The target, a DUF2383 domain-containing protein from Pseudomonadota (or possibly one domain of it): MDSNNPTFGTTASTNGASMNGASVTGGDPDGDVTVLNTLIATLLDSVEGYQTSAEDVDNEQYRRIFLDRARERQSVVTKLQAAVGQLGGNPEDDSSTMGAIHRAFVDLKSAVMGRDDKAIINEVERGEDYLKEKFETAMNNADLSAIARQAVNEAWGSVREGHDQMRNLKHGLAR

The starting design, a 63-residue minibinder: DEKEERIELLEKIADTMFKIILKEIEKAAEKSGGDNPEEVKDFAKDGLKFMAEWMADLIEDLL

The predicted pose of the binder on its target:
């Protein structure tokens, strides 16, 4: 009832029968787990990206910001992994193949154009845009259960804050 | 001249990025064993979109 009438019991699926064996309406536990694990893999990409960027950046303030964000994102990963476990799934613990592509592109650009701090911040900010898009897709998934939806919503604050922080750093370098 | 060198650099970067994406698509397809073609297609779409965004930024940075 938290949502409008179209979301509760009035969808094409059977009302009470589809809810047998689960206290939460909406969503297939396997679908929830797939969504959460996609986000976990993408967040692990973010952790690795911040750690790598901290190693590469020259500015000590940026290094500290990146390391702090890596730790904060690891905390978010742990919370999402717990939600996957609550749903009976196997929590993702590896970064995504897209993260491997992103890291390879960062390394390629650095080798060719140099490794200045502006380039590093630009690429970190790009990674934050991708993460934000993945979260927005998950938040728009009407089929998420209450457990999965709550976990995504709780993580969204971190994603938004990290995105805005990196965008502000990028804008500060434009001066 | 300097512009010609930057264009050659863009060509090398684009070639390498494309090879990286194709290799990862091949890995995703092998991992799937043909059982999940929608997942492989979605991955390929994401990879190509990501490359396009990177190339646009590289062009802006180099030219």
């Amino acid at each position: 009832m938290d949502s409008n009438n179209p979301t509760f019991g009035t969808t094409a699926s059977t009302n009470g029968a589809s809810m047998n064996g689960a206290s939460v309406t909406g969503g297939d536990p396997d679908g929830d787990v797939t969504v959460l694990n996609t986000l976990i893999a993408t967040l692990l990409d973010s952790v690795e990206g911040y750690q790598t960027s901290a190693e590469d950046v020259d500015n000590e303030q940026y290094r500290r910001i990146f390391l702090d964000r890596a730790r904060e994102r690891q905390s978010v990963v742990t919370k999402l992994q717990a939600a996957v476990g609550q749903l009976g799934g196997n929590p993702e613990d590896d970064s995504s193949t897209m993260g491997a592509i992103h890291r390879a592109f960062v390394d390629l650009k650095s080798a060719v154009m140099g490794r200045d701090d502006k380039a590093i911040i630009n690429e970190v900010e790009r990674g934050e845009d991708y993460l934000k898009e993945k979260f927005e897709t998950a938040m728009n998934n009407a089929d998420l259960s209450a457990i999965a939806r709550q976990a995504v919503n709780e993580a969204w604050g971190s994603v938004r804050e990290g995105h805005d922080q990196m965008r502000n750093l990028k804008h500060g370098l434009a001066r | 001249d300097e512009k010609e060198e930057r264009i050659e650099l863009l060509e090398k970067i684009a070639d390498t990025m494309f090879k990286i994406i194709l290799k990862e698509i091949e890995k995703a397809a092998e991992k799937s064993g043909g059982d999940n073609p929608e997942e492989v297609k979605d991955f390929a779409k994401d990879g190509l979109k990501f490359m396009a965004e990177w190339m646009a930024d590289l062009i802006e940075d180099l030219l």

Every structure and binding effect described here was computed, not measured.

The site was mostly helical. One stretch of the target, from Thr97 to Met113, offered a largely nonpolar surface that included Met98, Ile101, Phe105, Leu108 and Val112. Alongside lay the target's charged Lys109, Arg126, Glu133 and Lys134. The binder's first helix rested on the nonpolar surface, while its second combined packing with salt bridges. Each trial altered the working design, meaning the best one so far, and was compared with it.

## Trial 1: position 53

Per the model, aspartate in place of the binder's Glu53 probably left recognition of the target intact. Glutamate had only grazed the target's Arg126, and the aspartate variant made a backbone hydrogen bond to it. Shortening the acid brought no clear benefit, so Glu53 stayed.

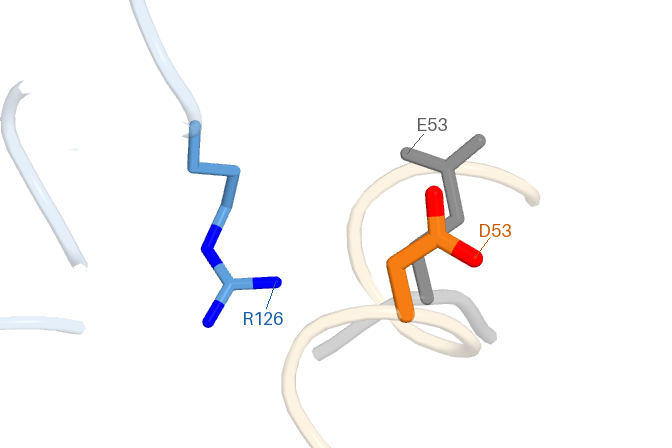
Aspartate in place of Glu53 near Arg126, with the old side chain gray, the new one orange and target residues blue, as in every close-up. These views use one predicted model apiece and draw its polar contacts as dashes; some don't hold up in repeat predictions, and the text doesn't count them.

## Trial 2: positions 49 and 57

With valine in place of Lys49 and asparagine in place of Asp57, the model said the interface weakened. Lys49 had formed a salt bridge with the target's Glu133, and Asp57 with its Arg126. The variant could not be placed reliably. Both replacements removed a complementary charge, but either might have been responsible.

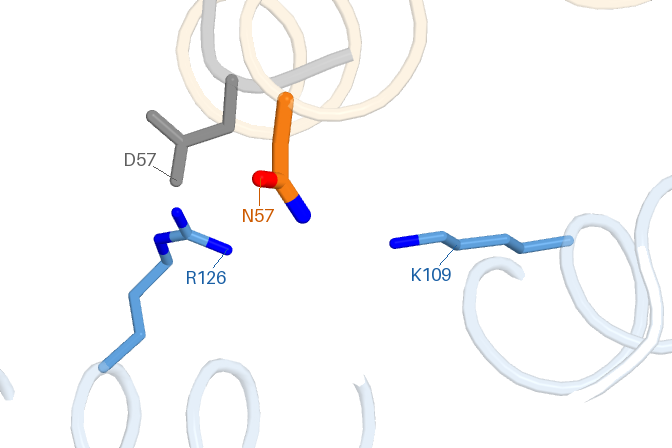
Asparagine in place of Asp57, with the target's Lys109 and Arg126.

## Trial 3: positions 58 and 62

For the variant with phenylalanine in place of Leu58 and methionine in place of Leu62, predicted binding strength shrank. The leucines had rested against the target's Lys109 and Met113, respectively. Both replacements were still hydrophobic, so shape may have mattered, though the new arrangement was too uncertain to tell.

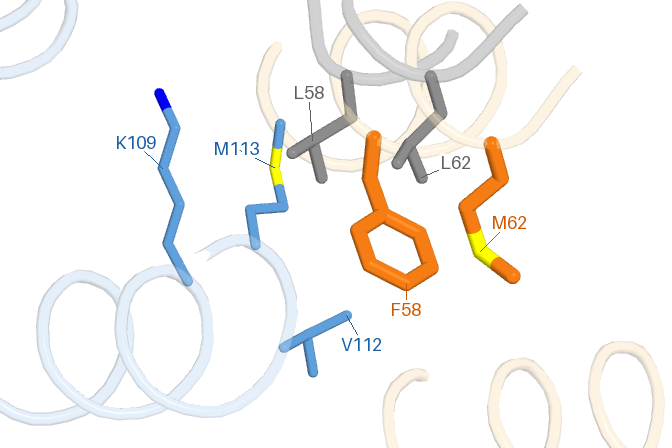
Phenylalanine and methionine in place of Leu58 and Leu62, with the target's Lys109, Val112 and Met113.

## Trial 4: position 21

The modeled complex suggested that glutamine in place of Ile21 loosened binding. Isoleucine had leaned on the target's Phe105, and no dependable binding position emerged without it. A polar amide is probably a poor substitute for a branched hydrocarbon against that ring.

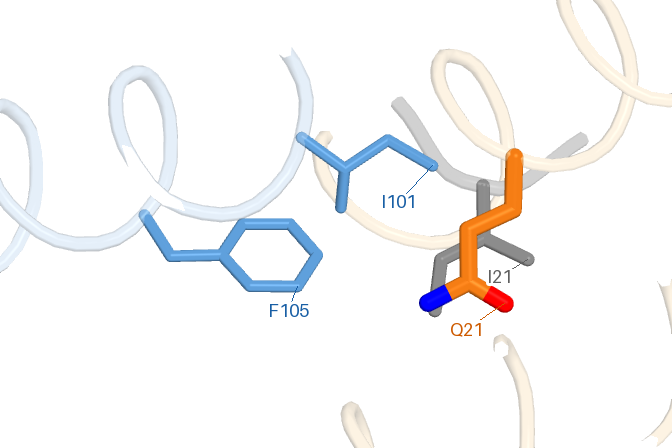
Glutamine in place of Ile21, with the target's Ile101 and Phe105.

## Trial 5: positions 20 and 58

Swapped into the working design, leucine in place of Ile20 and histidine in place of Leu58 impaired predicted binding. Ile20 had covered the target's Ala104 and Phe105, and Leu58 had met Lys109. One change moved a branch point and the other introduced a polar ring. Their effects could not be separated, and the variant's placement was uncertain.

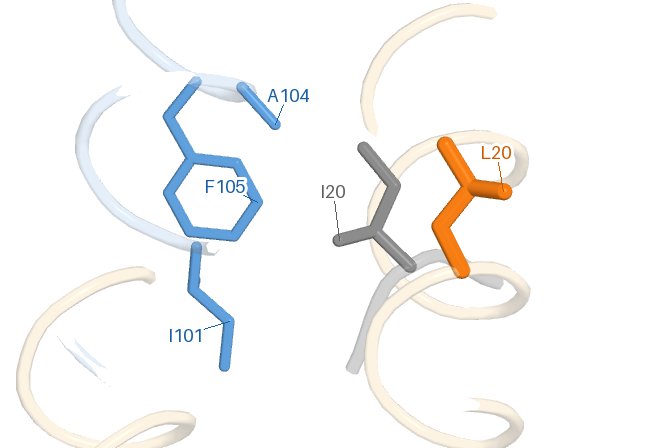
Leucine in place of Ile20, laid onto the earlier design's pose, with the target's Ile101, Ala104 and Phe105.

## Trial 6: positions 43 and 51

Per the model, tyrosine in place of Phe43 together with lysine in place of Met51 probably impaired recognition. Phe43 had sat against the target's Thr97, Met98 and Ile101, while Met51 just brushed Phe105. Both changes brought polar groups to a mostly greasy surface, and the model found no convincing complex.

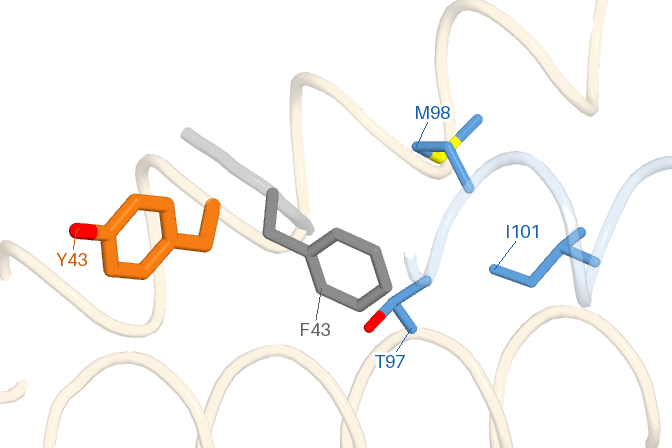
Tyrosine in place of Phe43, laid onto the earlier design's pose, with the target's Thr97, Met98 and Ile101.

## Trial 7: position 57

The model said proline in place of Asp57 weakened the interface. Aspartate had packed and paired with the target's Arg126, whereas the variant's contacts were unresolved. Proline has no charge to offer and also interrupts a helix's backbone hydrogen bonding, so it may have done harm in both ways.

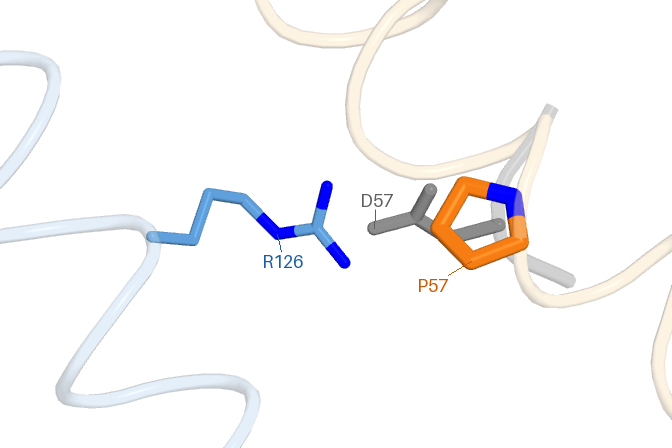
Proline in place of Asp57, laid onto the earlier design's pose, with the target's Arg126.

## Trial 8: position 51

For the variant with only lysine in place of Met51, predicted binding strength fell. Methionine's contact with the target's Phe105 had been faint, yet the variant could not be docked with confidence. A charge may be hard to accommodate in these nonpolar surroundings. This change could have accounted for trial 6, leaving the tyrosine's effect unknown.

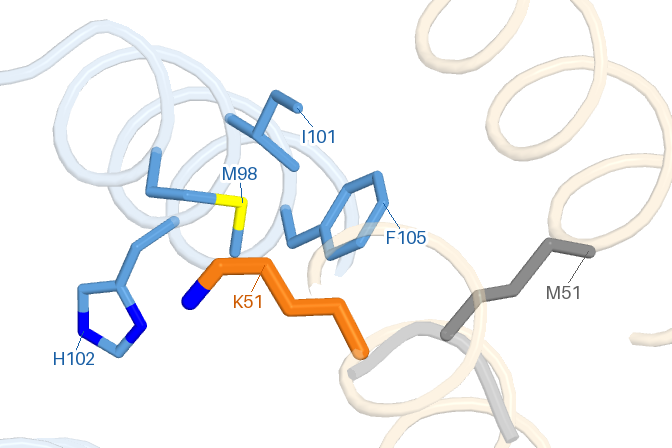
Lysine in place of Met51, laid onto the earlier design's pose, with the target's Met98, Ile101, His102 and Phe105.

## Trial 9: position 57

The modeled complex suggested that tyrosine in place of Asp57 loosened binding. Its orientation was unclear, but tyrosine could not reproduce the salt bridge to the target's Arg126. Asparagine, proline and tyrosine all lacked the negative charge, which makes its loss a plausible common cause, although asparagine was never tried alone.

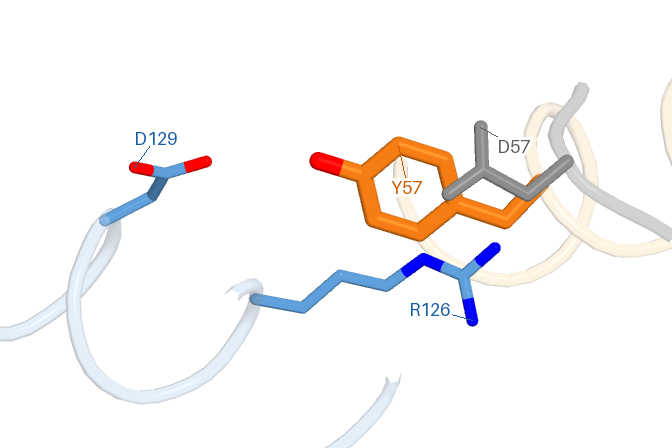
Tyrosine in place of Asp57, with the target's Arg126 and Asp129.

## Trial 10: position 43

Swapped into the working design, isoleucine in place of Phe43 boosted predicted binding. The ring had reached the target's Thr97, Met98 and Ile101, while isoleucine kept only Thr97. The contacts alone did not explain the gain, though a smaller hydrophobic group may have let the helices settle more comfortably. Ile43 was carried forward.

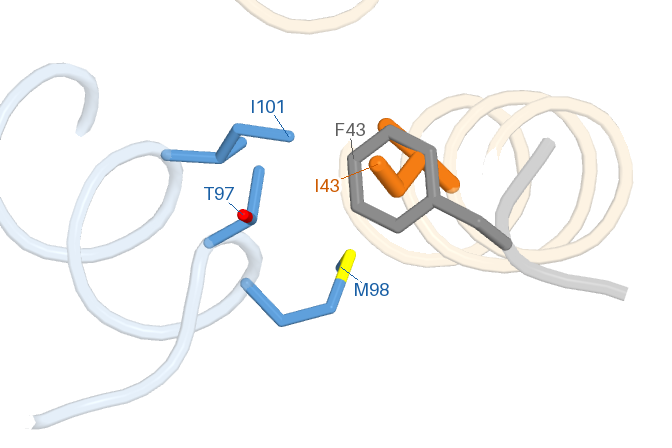
Isoleucine in place of Phe43, with the target's Thr97, Met98 and Ile101.

## Trial 11: position 17

Per the model, arginine in place of Met17 probably impaired recognition severely. Methionine had lain against the target's Phe105 and Leu108, and the arginine variant had no trustworthy placement. Burying a charged group there would probably cost it contact with water while offering little in return.

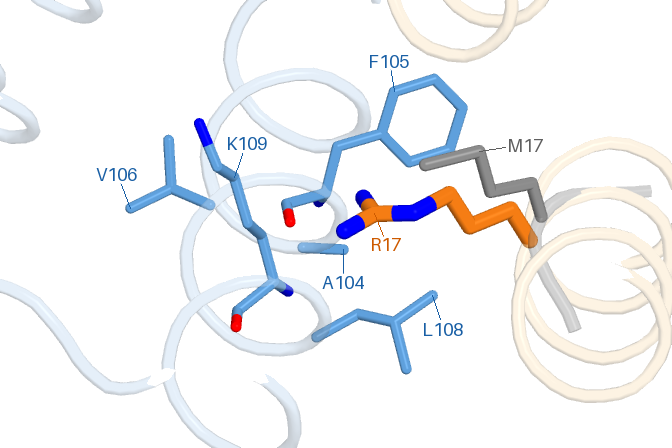
Arginine in place of Met17, laid onto the earlier design's pose, with the target's Phe105, Leu108, Lys109 and their neighbors.

## Trial 12: position 54

The model said isoleucine in place of Trp54 greatly strengthened the interface. Tryptophan had spread across the target's His102, Phe105, Val106, Lys109, Glu123 and Arg126. Isoleucine retained Phe105, Lys109 and Arg126.

Nearby, the binder's Glu53 gained a salt bridge with Arg126, Asp57 gained one with Lys109, and Phe50 packed against Arg126. Removing the bulky ring may have freed these long, positive target side chains to reach their partners. The binder's Leu9 and Leu62 lost touch with Val112 and Met113, respectively, but Ile54 joined the working design.

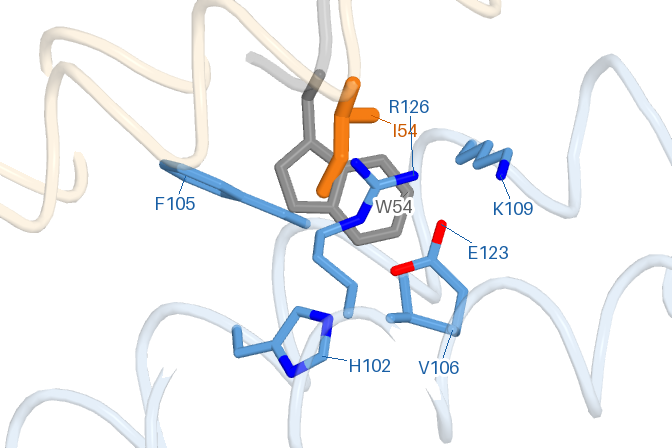
Isoleucine in place of Trp54, with target residues including Phe105, Lys109 and Arg126.

## Trial 13: positions 50 and 53

For the variant with alanine in place of Phe50 and leucine in place of Glu53, predicted binding strength dropped sharply. Phe50 had contacted the target's Met98, His102, Phe105, Arg126 and Tyr130, whereas alanine scarcely reached Met98. Leucine gave up the salt bridge to Arg126 and found no lasting partner. Lost packing, lost charge pairing or both could have been the cause.

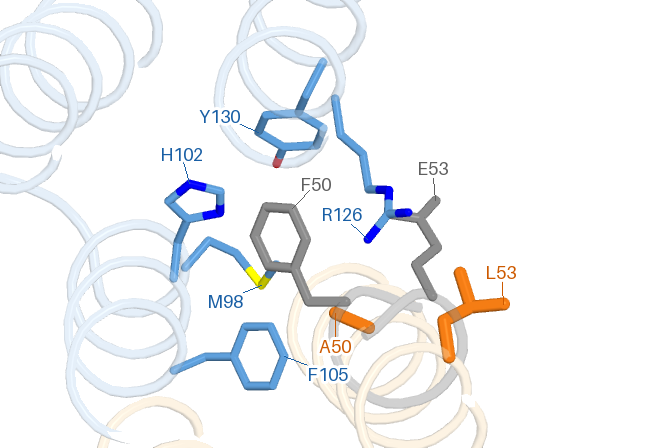
Alanine and leucine in place of Phe50 and Glu53, with the target's Met98, His102, Phe105, Arg126 and Tyr130.

## Trial 14: position 46

The modeled complex suggested that glycine in place of Asp46 loosened binding greatly. Aspartate had packed against the target's Met98 and Tyr130, hydrogen-bonded to Tyr130 and formed a salt bridge with Lys134. Glycine merely grazed Met98. The binder's Phe50 also slipped off Met98 and Tyr130, and Ile54 off Phe105, suggesting that Asp46 helped position the second helix.

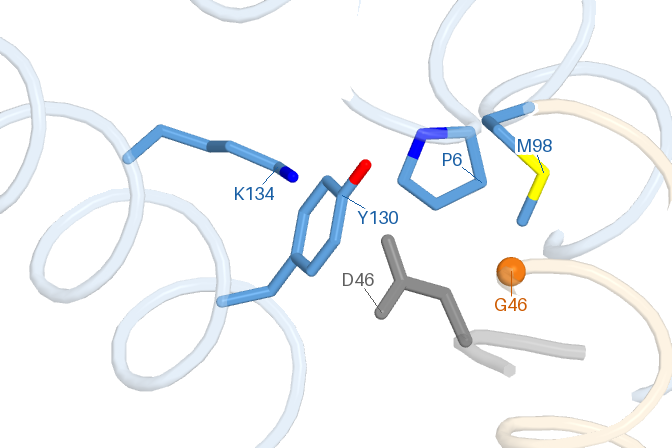
Glycine in place of Asp46, with the target's Met98, Tyr130 and Lys134.

## Trial 15: position 46

Swapped into the working design, glutamate in place of Asp46 impaired predicted binding, though less than glycine had. It still packed against the target's Met98 and Tyr130, but lost the hydrogen bond and salt bridge and came close to the like-charged Glu133. The binder's Asp42 paired with Lys134 instead, yet Phe50 and Ile54 lost the same packing as before. The acid's length apparently mattered as well as its charge.

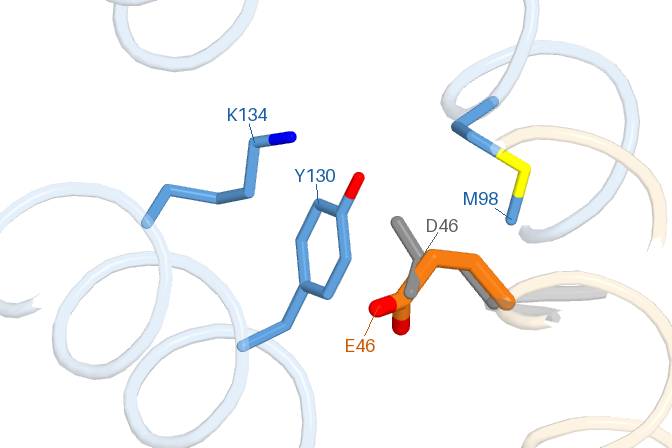
Glutamate in place of Asp46, with the target's Met98, Tyr130 and Lys134.

## Trial 16: position 58

Per the model, alanine in place of Leu58 probably caused a large loss of recognition. Leucine had by now spanned the target's Lys109, Val112 and Met113, and alanine reached only Met113. New packing by the binder's Leu9 and Ile13 did not compensate. Leucine's size and shape seemed to suit this spot, consistent with the earlier paired trials of phenylalanine and histidine.

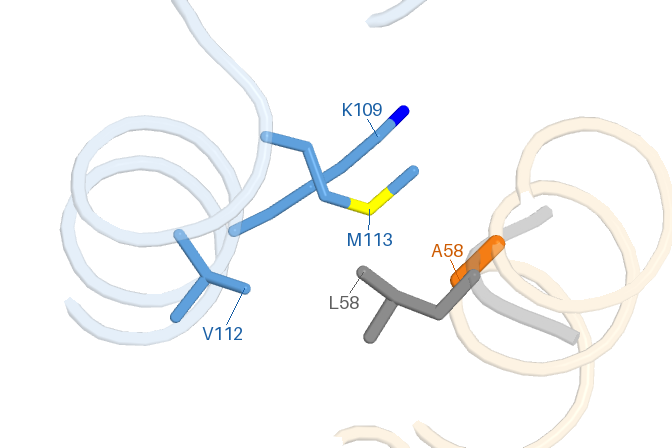
Alanine in place of Leu58, with the target's Lys109, Val112 and Met113.

## Trial 17: positions 28 and 50

With phenylalanine in place of Ala28 and methionine in place of Phe50, the model said the interface strengthened. Ala28 had made no stable contact, and Phe28 only brushed the target's Thr97. Methionine kept the old ring's packing on Met98, His102 and Phe105 but let go of Arg126 and Tyr130. Its flexible chain may have fitted better, but the contacts offered no clear explanation and neither change was tried alone. Both were carried forward.

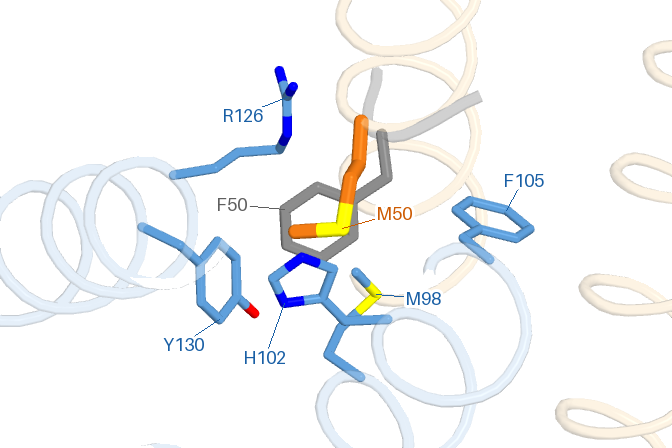
Methionine in place of Phe50, with the target's Met98, His102, Phe105, Arg126 and Tyr130.

## Trial 18: position 47

For the variant with glutamine in place of Gly47, predicted binding strength shrank steeply. Glycine had lightly touched the target's Met98 and Phe105, and no reliable complex was obtained with glutamine. The absence of a side chain may have been what let the helix lie close to the target.

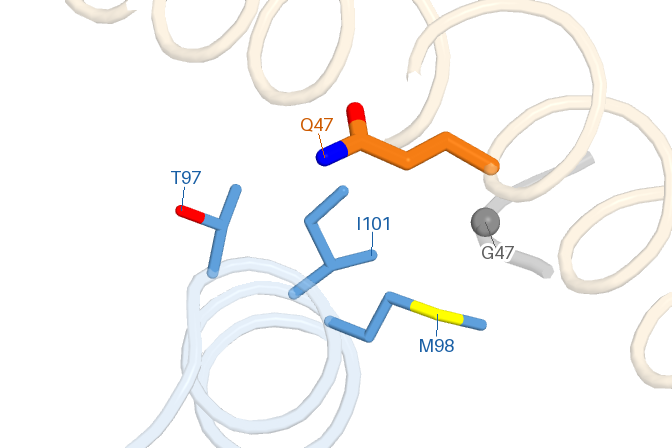
Glutamine in place of Gly47, with the target's Thr97, Met98 and Ile101.

## Trial 19: positions 49 and 54

The modeled complex suggested that glutamate in place of Lys49 and leucine in place of Ile54 loosened binding greatly. The charge reversal removed the salt bridge to the target's Glu133. Leucine kept Phe105 and added His102, but left Lys109 and Arg126. The whole binder shifted, taking its Ile20 and Ile21 off Phe105 and breaking Asp46's hydrogen bond to Tyr130. Either change might have triggered the move, and neither was kept.

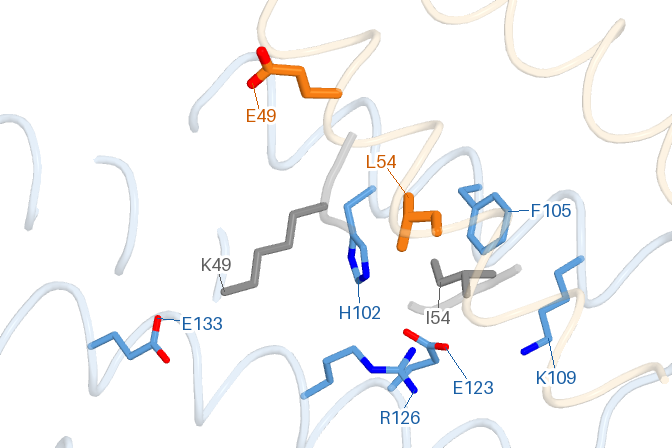
Glutamate and leucine in place of Lys49 and Ile54, with target residues including Phe105, Lys109, Arg126 and Glu133.

## The resulting design

The best design came from trial 17: DEKEERIELLEKIADTMFKIILKEIEKFAEKSGGDNPEEVKDIAKDGLKMMAEIMADLIEDLL

It differed from the start by Phe28, Ile43, Met50 and Ile54. Its predicted binding was far better, and its interface was modeled with confidence.

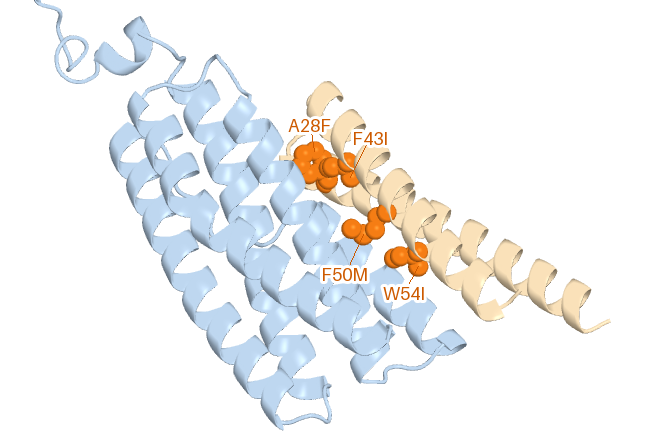
The final complex, with the target pale blue, the binder pale orange and the side chains that differ from the start as orange spheres.

## What this target wants

The predictions favored a nonpolar cover around the target's Phe105, supplied by the binder's Met17, Ile20, Ile21, Met50, Met51 and Ile54, with Leu58 against Lys109 and Met113. Moderate size served well: isoleucine beat an aromatic ring at both 43 and 54, despite touching less of the target.

Around that core, they favored complementary charges. The binder's Asp46 needed to stay a short acid to engage Tyr130 and Lys134, and Asp57 paired with Lys109 and Arg126. Glu53 facing Arg126 and Lys49 facing Glu133 also looked worth keeping, although their charges were altered only alongside other changes.

The predictions argued against charged or polar replacements at binder positions 17, 21 and 51, neutral ones at 57, and trimming Leu58 to alanine. They favored leaving position 47 as glycine, probably to give the second helix room to lie against the target.